Engineer: The target is an acyl carrier protein from Kitasatospora, with the sequence: MTDIASEQIPDVISQLVNLIAPTKKDRIGPDTKLVSELGYHSLAMVQMGLTLEDVFEFDGLPQERASALETVQEITDLVRELLDEGEGVLPTVDHLQSIVVPLGGDWPPAS

The starting design is a minibinder of 75 residues: SKSIVEQAKERLDETLRRLESLGLTEVAEDFKKELDKILEQYKKMPPKIYEEKKERLLERALTFMRQFIERQLQQ

Predicted structure:
């Protein structure tokens, strides 16, 4: 039983972003754009916000903030900011798996 | 009395009708289509977990759409 380390947050975010994305990509980097490259529409943004709340146990991630994010790095930065402020927690591996598997993924992801 | 899920379904129907009455039928159709697609993914979860995620998804999606409609009416 292990917890996700803070250094793994970028990898967790990249996987979640791609699992939710209407357009899947083999490679997602910090500059990857949610709308123009991954096909995110408004409801995908809603799902992303709810997924972040579930994974990191945030108490009410503002939907407006989630909808305003443009890149993968911006999501990572938001999550880090909230965790630094004492919002939410880093998930256990089992908790992350419970969210990722129904979306069609696995943690850690196959390369 | 009505469950939270039944109340959310009624709000969904009302929201779709409002979009259509504003001439935004394609927006309504796309919203419903994408919502159903996410719900199909959630159905693979245990029933109690599925119901919880369905409630949260519907609430947030309908809140977003209500705000979208309000912005359309202000223009």
């Amino acid at each position: 039983m292990t917890d996700i380390a803070s250094e793994q947050i970028p990898d967790v975010i990249s996987q979640l972003v791609n699992l939710i994305a209407p357009t899947k990509k083999d490679r997602i980097g910090p500059d990857t754009k949610l709308v123009s490259e991954l096909g995110y529409h408004s409801l995908a943004m809603v799902q992303m916000g709810l997924t972040l709340e579930d994974v990191f146990e945030f108490d009410g991630l503002p939907q407006e903030r989630a909808s305003a994010l443009e890149t993968v790095q911006e999501i990572t930065d938001l999550v880090r900011e909230l965790l630094d402020e004492g919002e939410g927690v880093l998930p256990t591996v089992d908790h992350l798996q419970s969210i990722v598997v129904p979306l069609g993924g696995d943690w850690p992801p196959a390369s | 009395s009505k469950s939270i899920v039944e109340q959310a379904k009624e709000r969904l129907d009302e929201t779709l009708r409002r979009l259509e009455s504003l001439g935004l039928t394609e927006v309504a159709e796309d919203f419903k289509k994408e919502l159903d697609k996410i719900l199909e993914q959630y159905k693979k979860m245990p029933p109690k977990i599925y119901e919880e995620k369905k409630e949260r998804l519907l609430e947030r999606a309908l809140t977003f759409m209500r705000q979208f409609i309000e912005r359309q009416l202000q223009q």

How does it sit on the target?

Analyst: All the structures here are computed, and every verdict on binding comes from a predicted score for the interface, with nothing measured. On the binder's second helix, Phe31, Glu34, Leu35 and Ile38 gather around target Leu43. Binder Met45, in the following loop, rests on target Pro102. On the third helix, Lys53, Arg56 and Arg60 face the target's acidic Glu53 and Asp54, while Leu57 meets target Leu50 and Phe64 meets target Ser42 and Val46.

Engineer: Binder Ile38 lies against target Leu43 and Gln47. What does Ile38Gly do?

Analyst: Computed binding goes down, so the starting design remains the incumbent, the best so far. The mutant cannot be placed reliably on the target. Glycine removes the side chain and tends to loosen a helix, and either effect could be responsible.

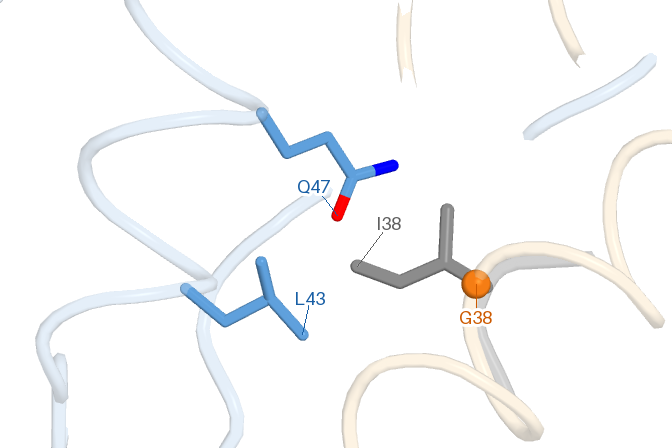
Ile38Gly overlaid on the earlier pose, with the old side chain in gray, the new residue in orange, and target Leu43 and Gln47 in blue. Only one of the repeated predictions is pictured each time, with dashes for its possible hydrogen bonds; a bond that most other predictions lack is treated as absent in the text.

Engineer: Binder Glu34 hydrogen-bonds to target His41 and touches Leu43 as well. How about Glu34Pro?

Analyst: It ranks lower than the incumbent, and its placement is uncertain. Proline lacks the backbone amide hydrogen that a helix relies on, so it probably distorts the second helix.

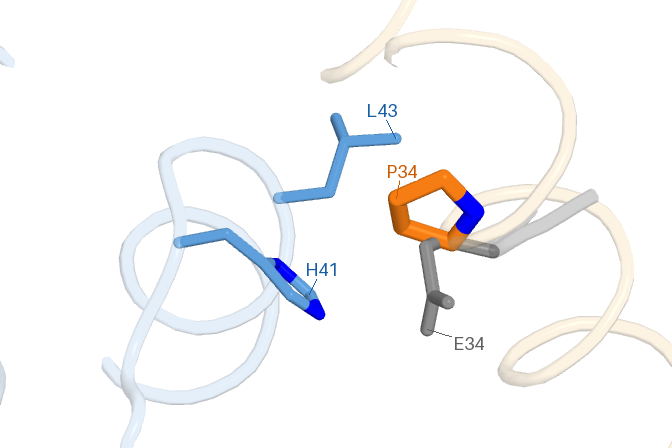
Glu34Pro beside target His41 and Leu43.

Engineer: Binder Leu57 touches target Leu50. What happens with Leu57Glu?

Analyst: This mutant is expected to be a weaker binder, and no dependable bound structure emerges. The likely cost is burying a charge against a leucine, close to a target patch that is already negative.

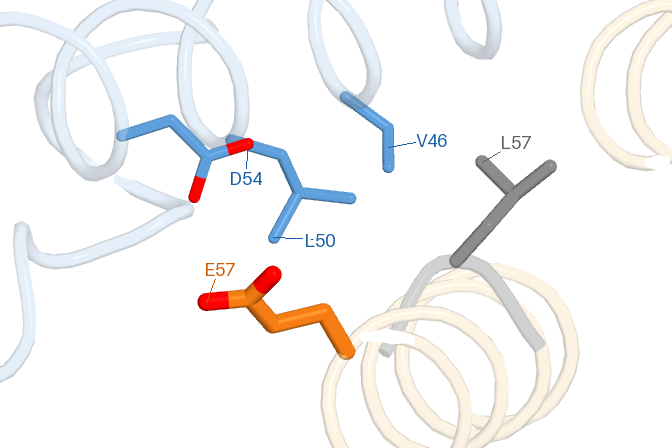
Leu57Glu superimposed on the earlier pose, with target Val46, Leu50 and Asp54.

Engineer: And Leu57Phe, at that same contact with target Leu50?

Analyst: Computed binding goes up, and this mutant becomes the incumbent. The ring keeps Leu50 and also reaches target Leu43, Val46 and Gln47. A larger hydrophobic side chain seems to cover this mostly nonpolar surface more fully.

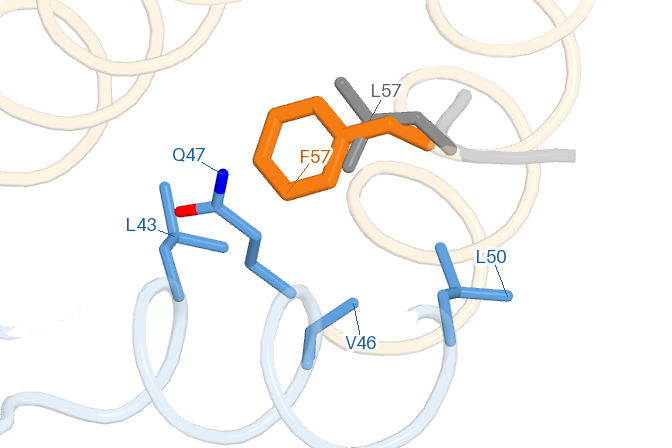
Leu57Phe among target Leu43, Val46, Gln47 and Leu50.

Engineer: Binder Arg60 leans on target Leu50 and forms a salt bridge with Glu53. With Phe57 in place, how does Arg60Tyr fare?

Analyst: It ranks far lower, without a trustworthy pose. Tyrosine cannot supply the positive charge, and its rigid ring may fit poorly where the flexible arginine lies.

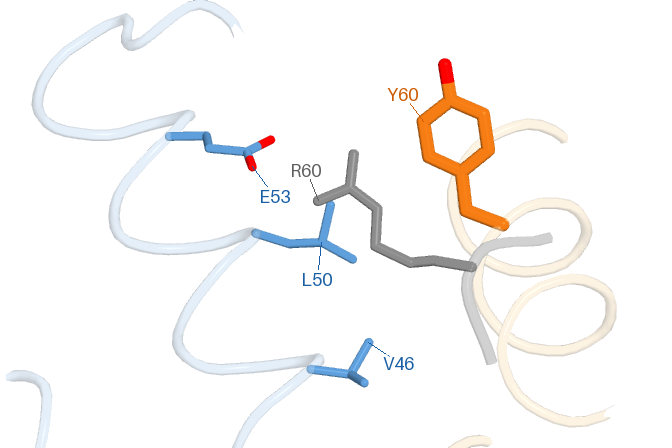
Arg60Tyr overlaid on the earlier pose, near target Val46, Leu50 and Glu53.

Engineer: In the incumbent, Phe31 touches target Leu43, and Glu34 hydrogen-bonds to target His41. What if Phe31Thr and Glu34Val come together?

Analyst: The pair is predicted to diminish binding sharply, and the new contacts are unclear. Both new side chains branch next to the backbone, which may weaken the helix, and threonine offers less nonpolar surface than phenylalanine. Neither change can be blamed alone.

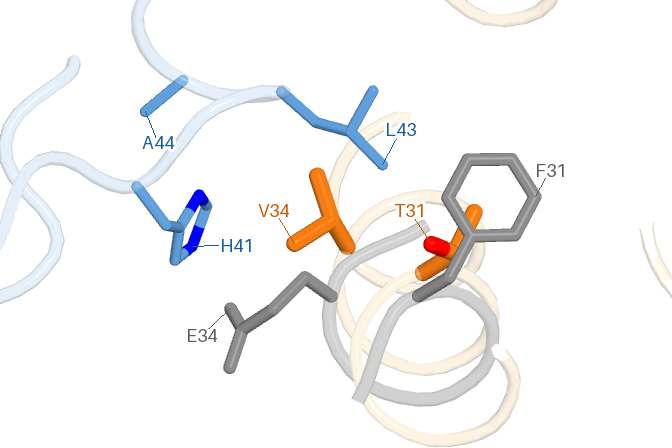
Phe31Thr and Glu34Val with target His41, Leu43 and Ala44.

Engineer: Binder Leu35 also meets target Leu43. What about Leu35Met?

Analyst: Computed binding goes down steeply, with no convincing placement on the target. Methionine is hydrophobic too, so leucine's shape may matter, but the contacts don't explain so large a drop.

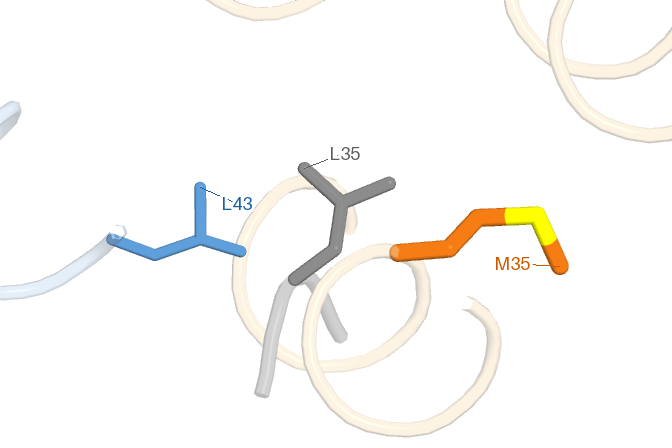
Leu35Met superimposed on the earlier pose, next to target Leu43.

Engineer: In the binder's loop, Met45 rests on target Pro102. What does Met45Tyr give?

Analyst: It ranks far higher, and the incumbent now carries Tyr45 along with Phe57. The tyrosine lies against target Ile99, Pro102 and Leu103 and hydrogen-bonds to the backbone of Ile99. It probably suits this patch by combining a broad ring for the nonpolar side chains with a hydroxyl for the backbone.

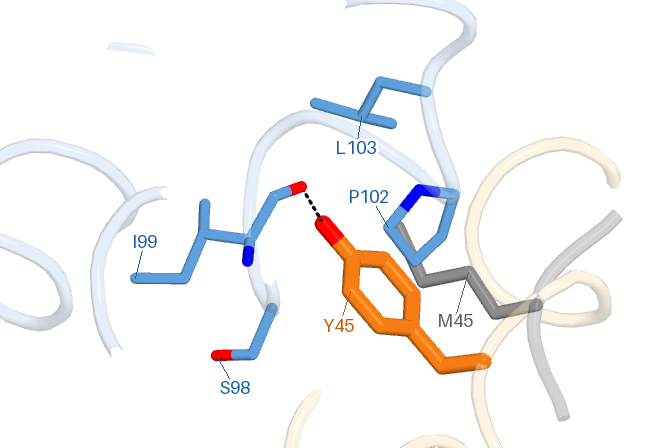
Met45Tyr with target Ser98, Ile99, Pro102 and Leu103.

Engineer: Binder Glu34 now simply touches target His41, and binder Phe64 touches target Ser42. How do Glu34Leu and Phe64Asn do together?

Analyst: That mutant is inferior by the score. Leu34 still meets target His41, Asn64 only grazes target Val46 and Gln63, and binder Phe57 loses target Gln47. These small differences don't reveal which change is responsible.

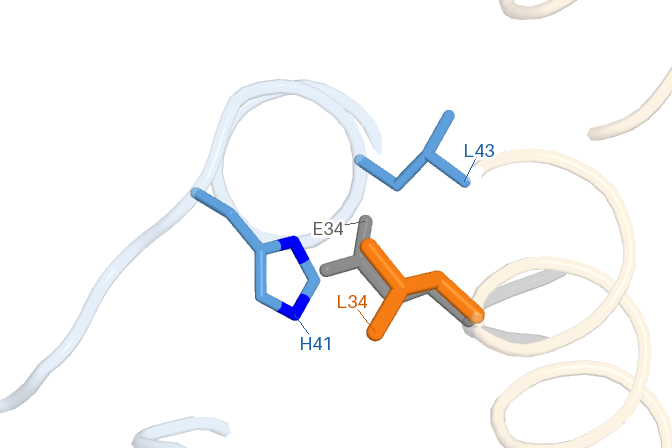
Glu34Leu near target His41 and Leu43.

Engineer: Binder Arg56 lies across target Leu50 and forms salt bridges with Glu53 and Asp54. What follows from Arg56Gly?

Analyst: A much weaker binder is expected, and its pose is unresolved. Glycine gives up both charge and nonpolar contact, and it may destabilize the third helix as well.

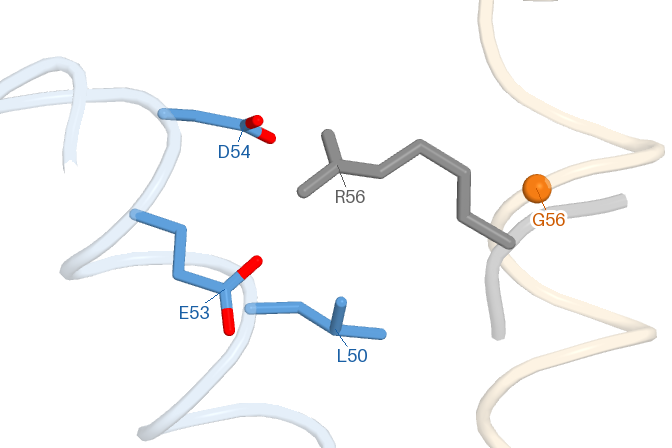
Arg56Gly overlaid on the earlier pose, with target Leu50, Glu53 and Asp54.

Engineer: Suppose that arginine changes by Arg56Ile, together with Phe31Tyr at the contact with target Leu43?

Analyst: The combination ranks lower. Tyr31 keeps target Leu43 and Ile56 keeps target Leu50, but the salt bridges from position 56 disappear. Binder Glu34 gains target Leu43, and binder Arg60 and Phe64 gain target Val46. The lost charge plausibly outweighs these additions, though the effect of Tyr31 is not isolated.

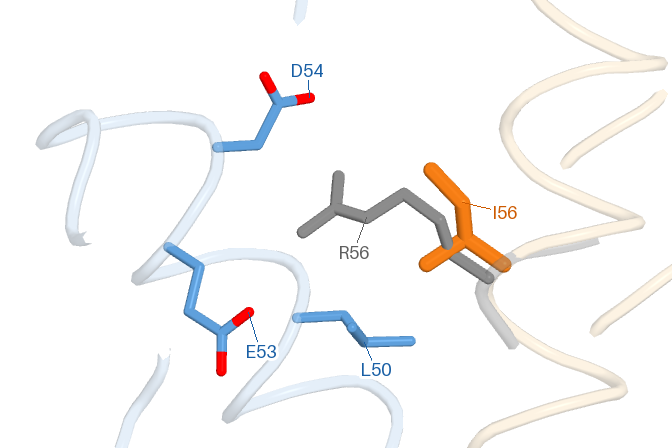
Arg56Ile facing target Leu50, Glu53 and Asp54.

Engineer: Back to binder Arg60, with its contact to target Leu50 and its bridge to Glu53. What does Arg60Leu do?

Analyst: It is predicted to diminish binding. Leucine touches target Val46 and Leu50 but cannot pair with Glu53. Taken with the tyrosine mutant here, this suggests that nonpolar contact does not make up for the charge.

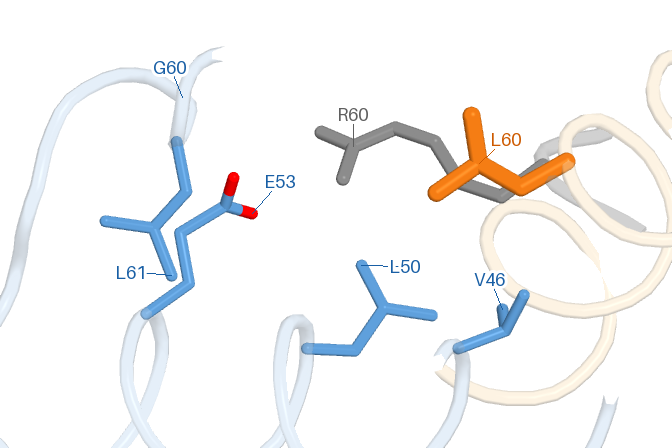
Arg60Leu with target Val46, Leu50, Glu53, Gly60 and Leu61.

Engineer: What about Phe64Ser alone, where the ring touches target Ser42?

Analyst: Computed binding is about the same, and the incumbent stays. Serine just brushes target Ser42, Val46 and Gln63, while binder Phe57 loses target Gln47. The ring at position 64 apparently contributes little.

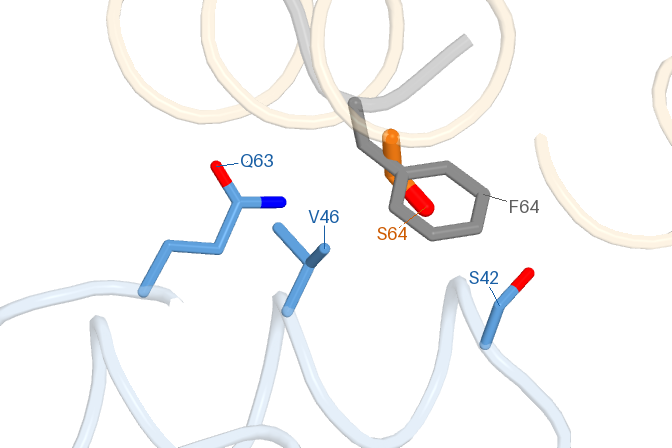
Phe64Ser near target Ser42, Val46 and Gln63.

Engineer: Binder Lys53 forms a salt bridge with target Asp54, and Phe57 covers target Leu43, Val46, Gln47 and Leu50. How does Lys53Pro with Phe57Met compare?

Analyst: It is far inferior by the score and has no reliable bound arrangement. Proline removes the charge and may bend the third helix, while methionine gives up the ring's broad face. Their shares of the loss cannot be separated.

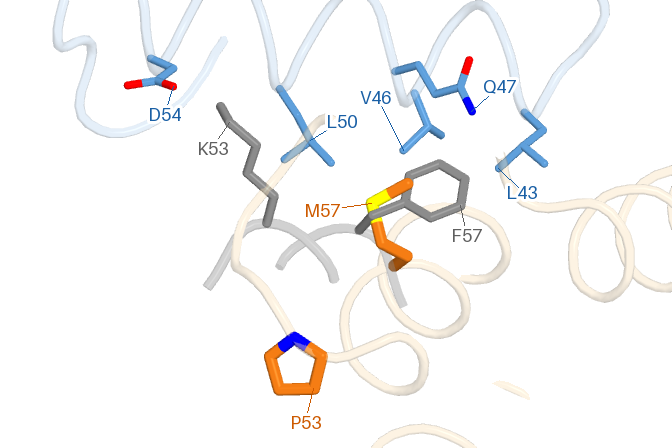
Lys53Pro and Phe57Met with target Leu43, Val46, Gln47, Leu50 and Asp54.

Engineer: What does Ile38Tyr do where the isoleucine meets target Leu43 and Gln47?

Analyst: Computed binding goes down a long way. Tyrosine touches target His41, Leu43, Ala44 and Gln47 and hydrogen-bonds to the Ala44 backbone, and binder Arg60 gains target Val46. However, binder Phe31, Glu34 and Tyr45 lose target Leu43, His41 and Ile99, respectively. The bulky ring seems to win local contacts at the expense of the wider fit.

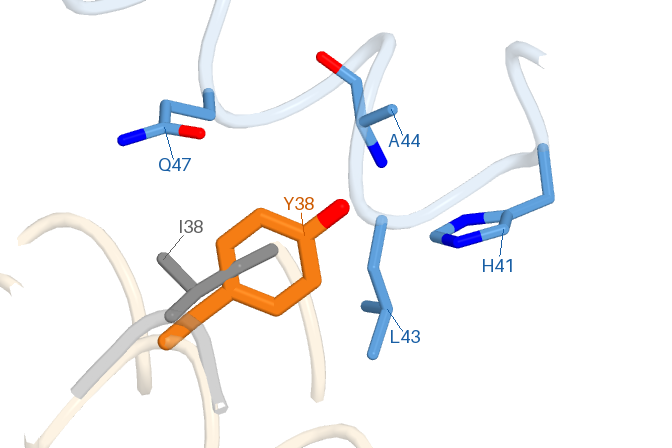
Ile38Tyr among target His41, Leu43, Ala44 and Gln47.

Engineer: And Arg56Tyr, replacing the arginine that spans target Leu50, Glu53 and Asp54?

Analyst: The mutant ranks far lower. Tyr56 retains target Leu50 without the salt bridges, the binder shifts, and its Tyr45 loses target Ile99 and Leu103. The arginine's charge pairing may help hold the whole interface in register.

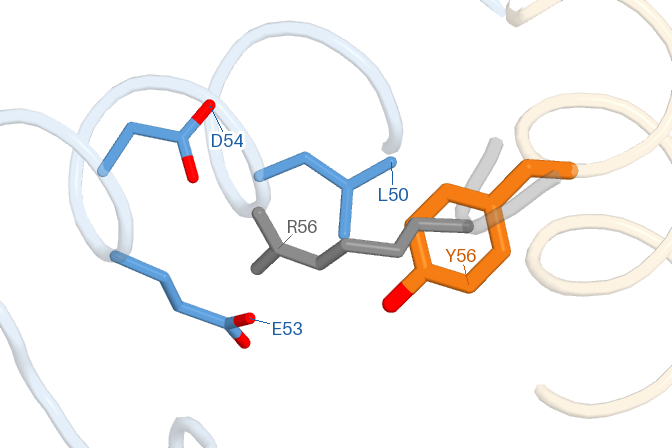
Arg56Tyr beside target Leu50, Glu53 and Asp54.

Engineer: Lys44, at the end of the binder's second helix, touches target Pro102. What comes of Lys44Glu?

Analyst: It ranks about level with the incumbent and is not carried forward. Glutamate still touches Pro102. Binder Glu34 and Phe64 pick up target Leu43 and Val46, respectively, while Phe57 loses target Gln47. The sign of the charge seems unimportant here.

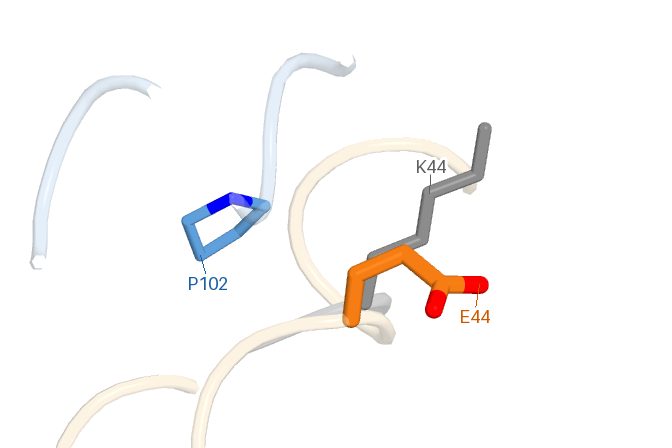
Lys44Glu next to target Pro102.

Engineer: Take binder Glu34 on target His41 and binder Phe64 on target Ser42 again. What about Glu34Asn with Phe64Val?

Analyst: This pair is predicted to boost binding, and both changes join the incumbent. Asn34 keeps target His41, Val64 only skims target Ser42 and Val46, and binder Phe57 loses target Gln47. The contacts don't account for the gain, and neither change can take the credit alone.

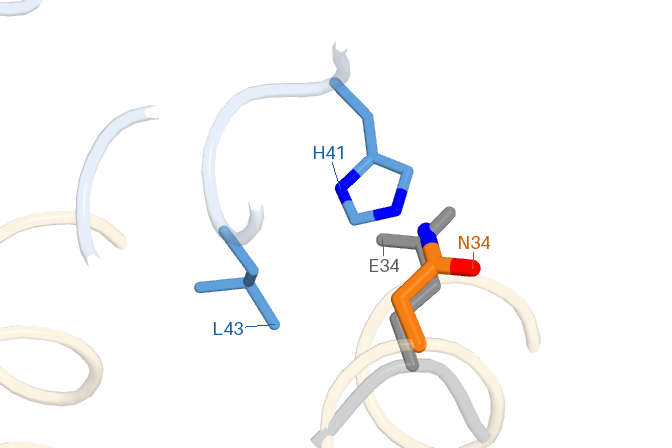
Glu34Asn with target His41 and Leu43.

Engineer: In this incumbent, Arg56 still touches target Leu50 and bridges to Glu53 and Asp54. What does Arg56Asp do?

Analyst: The mutant is expected to be a far weaker binder, and it finds no credible pose. A short acidic side chain is probably repelled by the same target carboxylates that attract arginine.

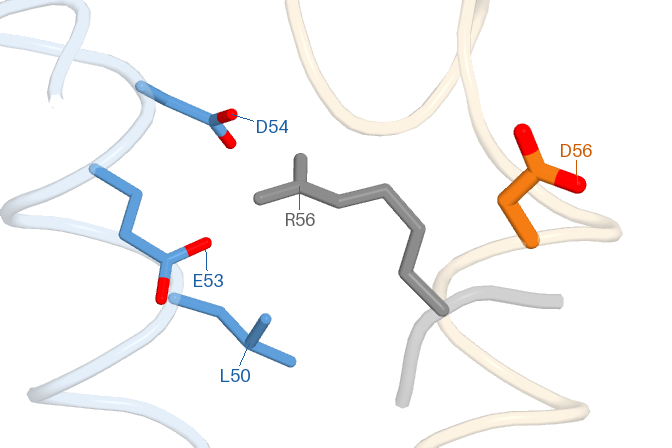
Arg56Asp superimposed on the earlier pose, with target Leu50, Glu53 and Asp54.

Engineer: Which design is best overall?

Analyst: The one carrying Glu34Asn, Met45Tyr, Leu57Phe and Phe64Val. It ranks far higher than the start, and its interface is predicted with confidence. Its sequence is: SKSIVEQAKERLDETLRRLESLGLTEVAEDFKKNLDKILEQYKKYPPKIYEEKKERFLERALTVMRQFIERQLQQ

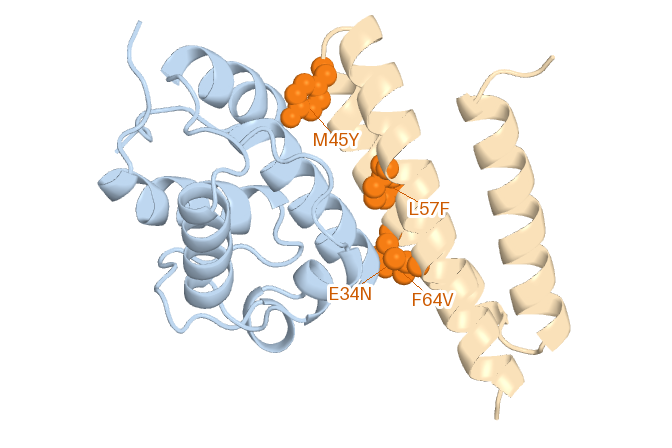
The whole final complex, with the target in pale blue, the binder in pale orange, and side chains that differ from the start as orange spheres.

Engineer: So what does this target want from a binder?

Analyst: The predictions favor aromatic side chains at particular binder positions: tyrosine at 45, against target Ile99, Pro102 and Leu103, and phenylalanine at 57, over target Val46 and Leu50. They also favor arginine at 56 and 60, where it can lie along target Leu50 and reach the acidic patch of Glu53 and Asp54. Binder Lys53 pairs with that patch too, though its contribution is not isolated.

Around target Leu43, the preference is to keep binder Leu35, Ile38 and probably Phe31. Nearby, the final design's Gln41 hydrogen-bonds to target Gln47. Binder positions 44 and 64 look more tolerant, and Asn34 with Val64 is favored as a pair.

The predictions argue against glycine or proline in the contacting helices, acidic residues at 56 or 57, and giving up either arginine. They also caution against a bulky ring at 38, where extra local contacts come with much lower computed binding.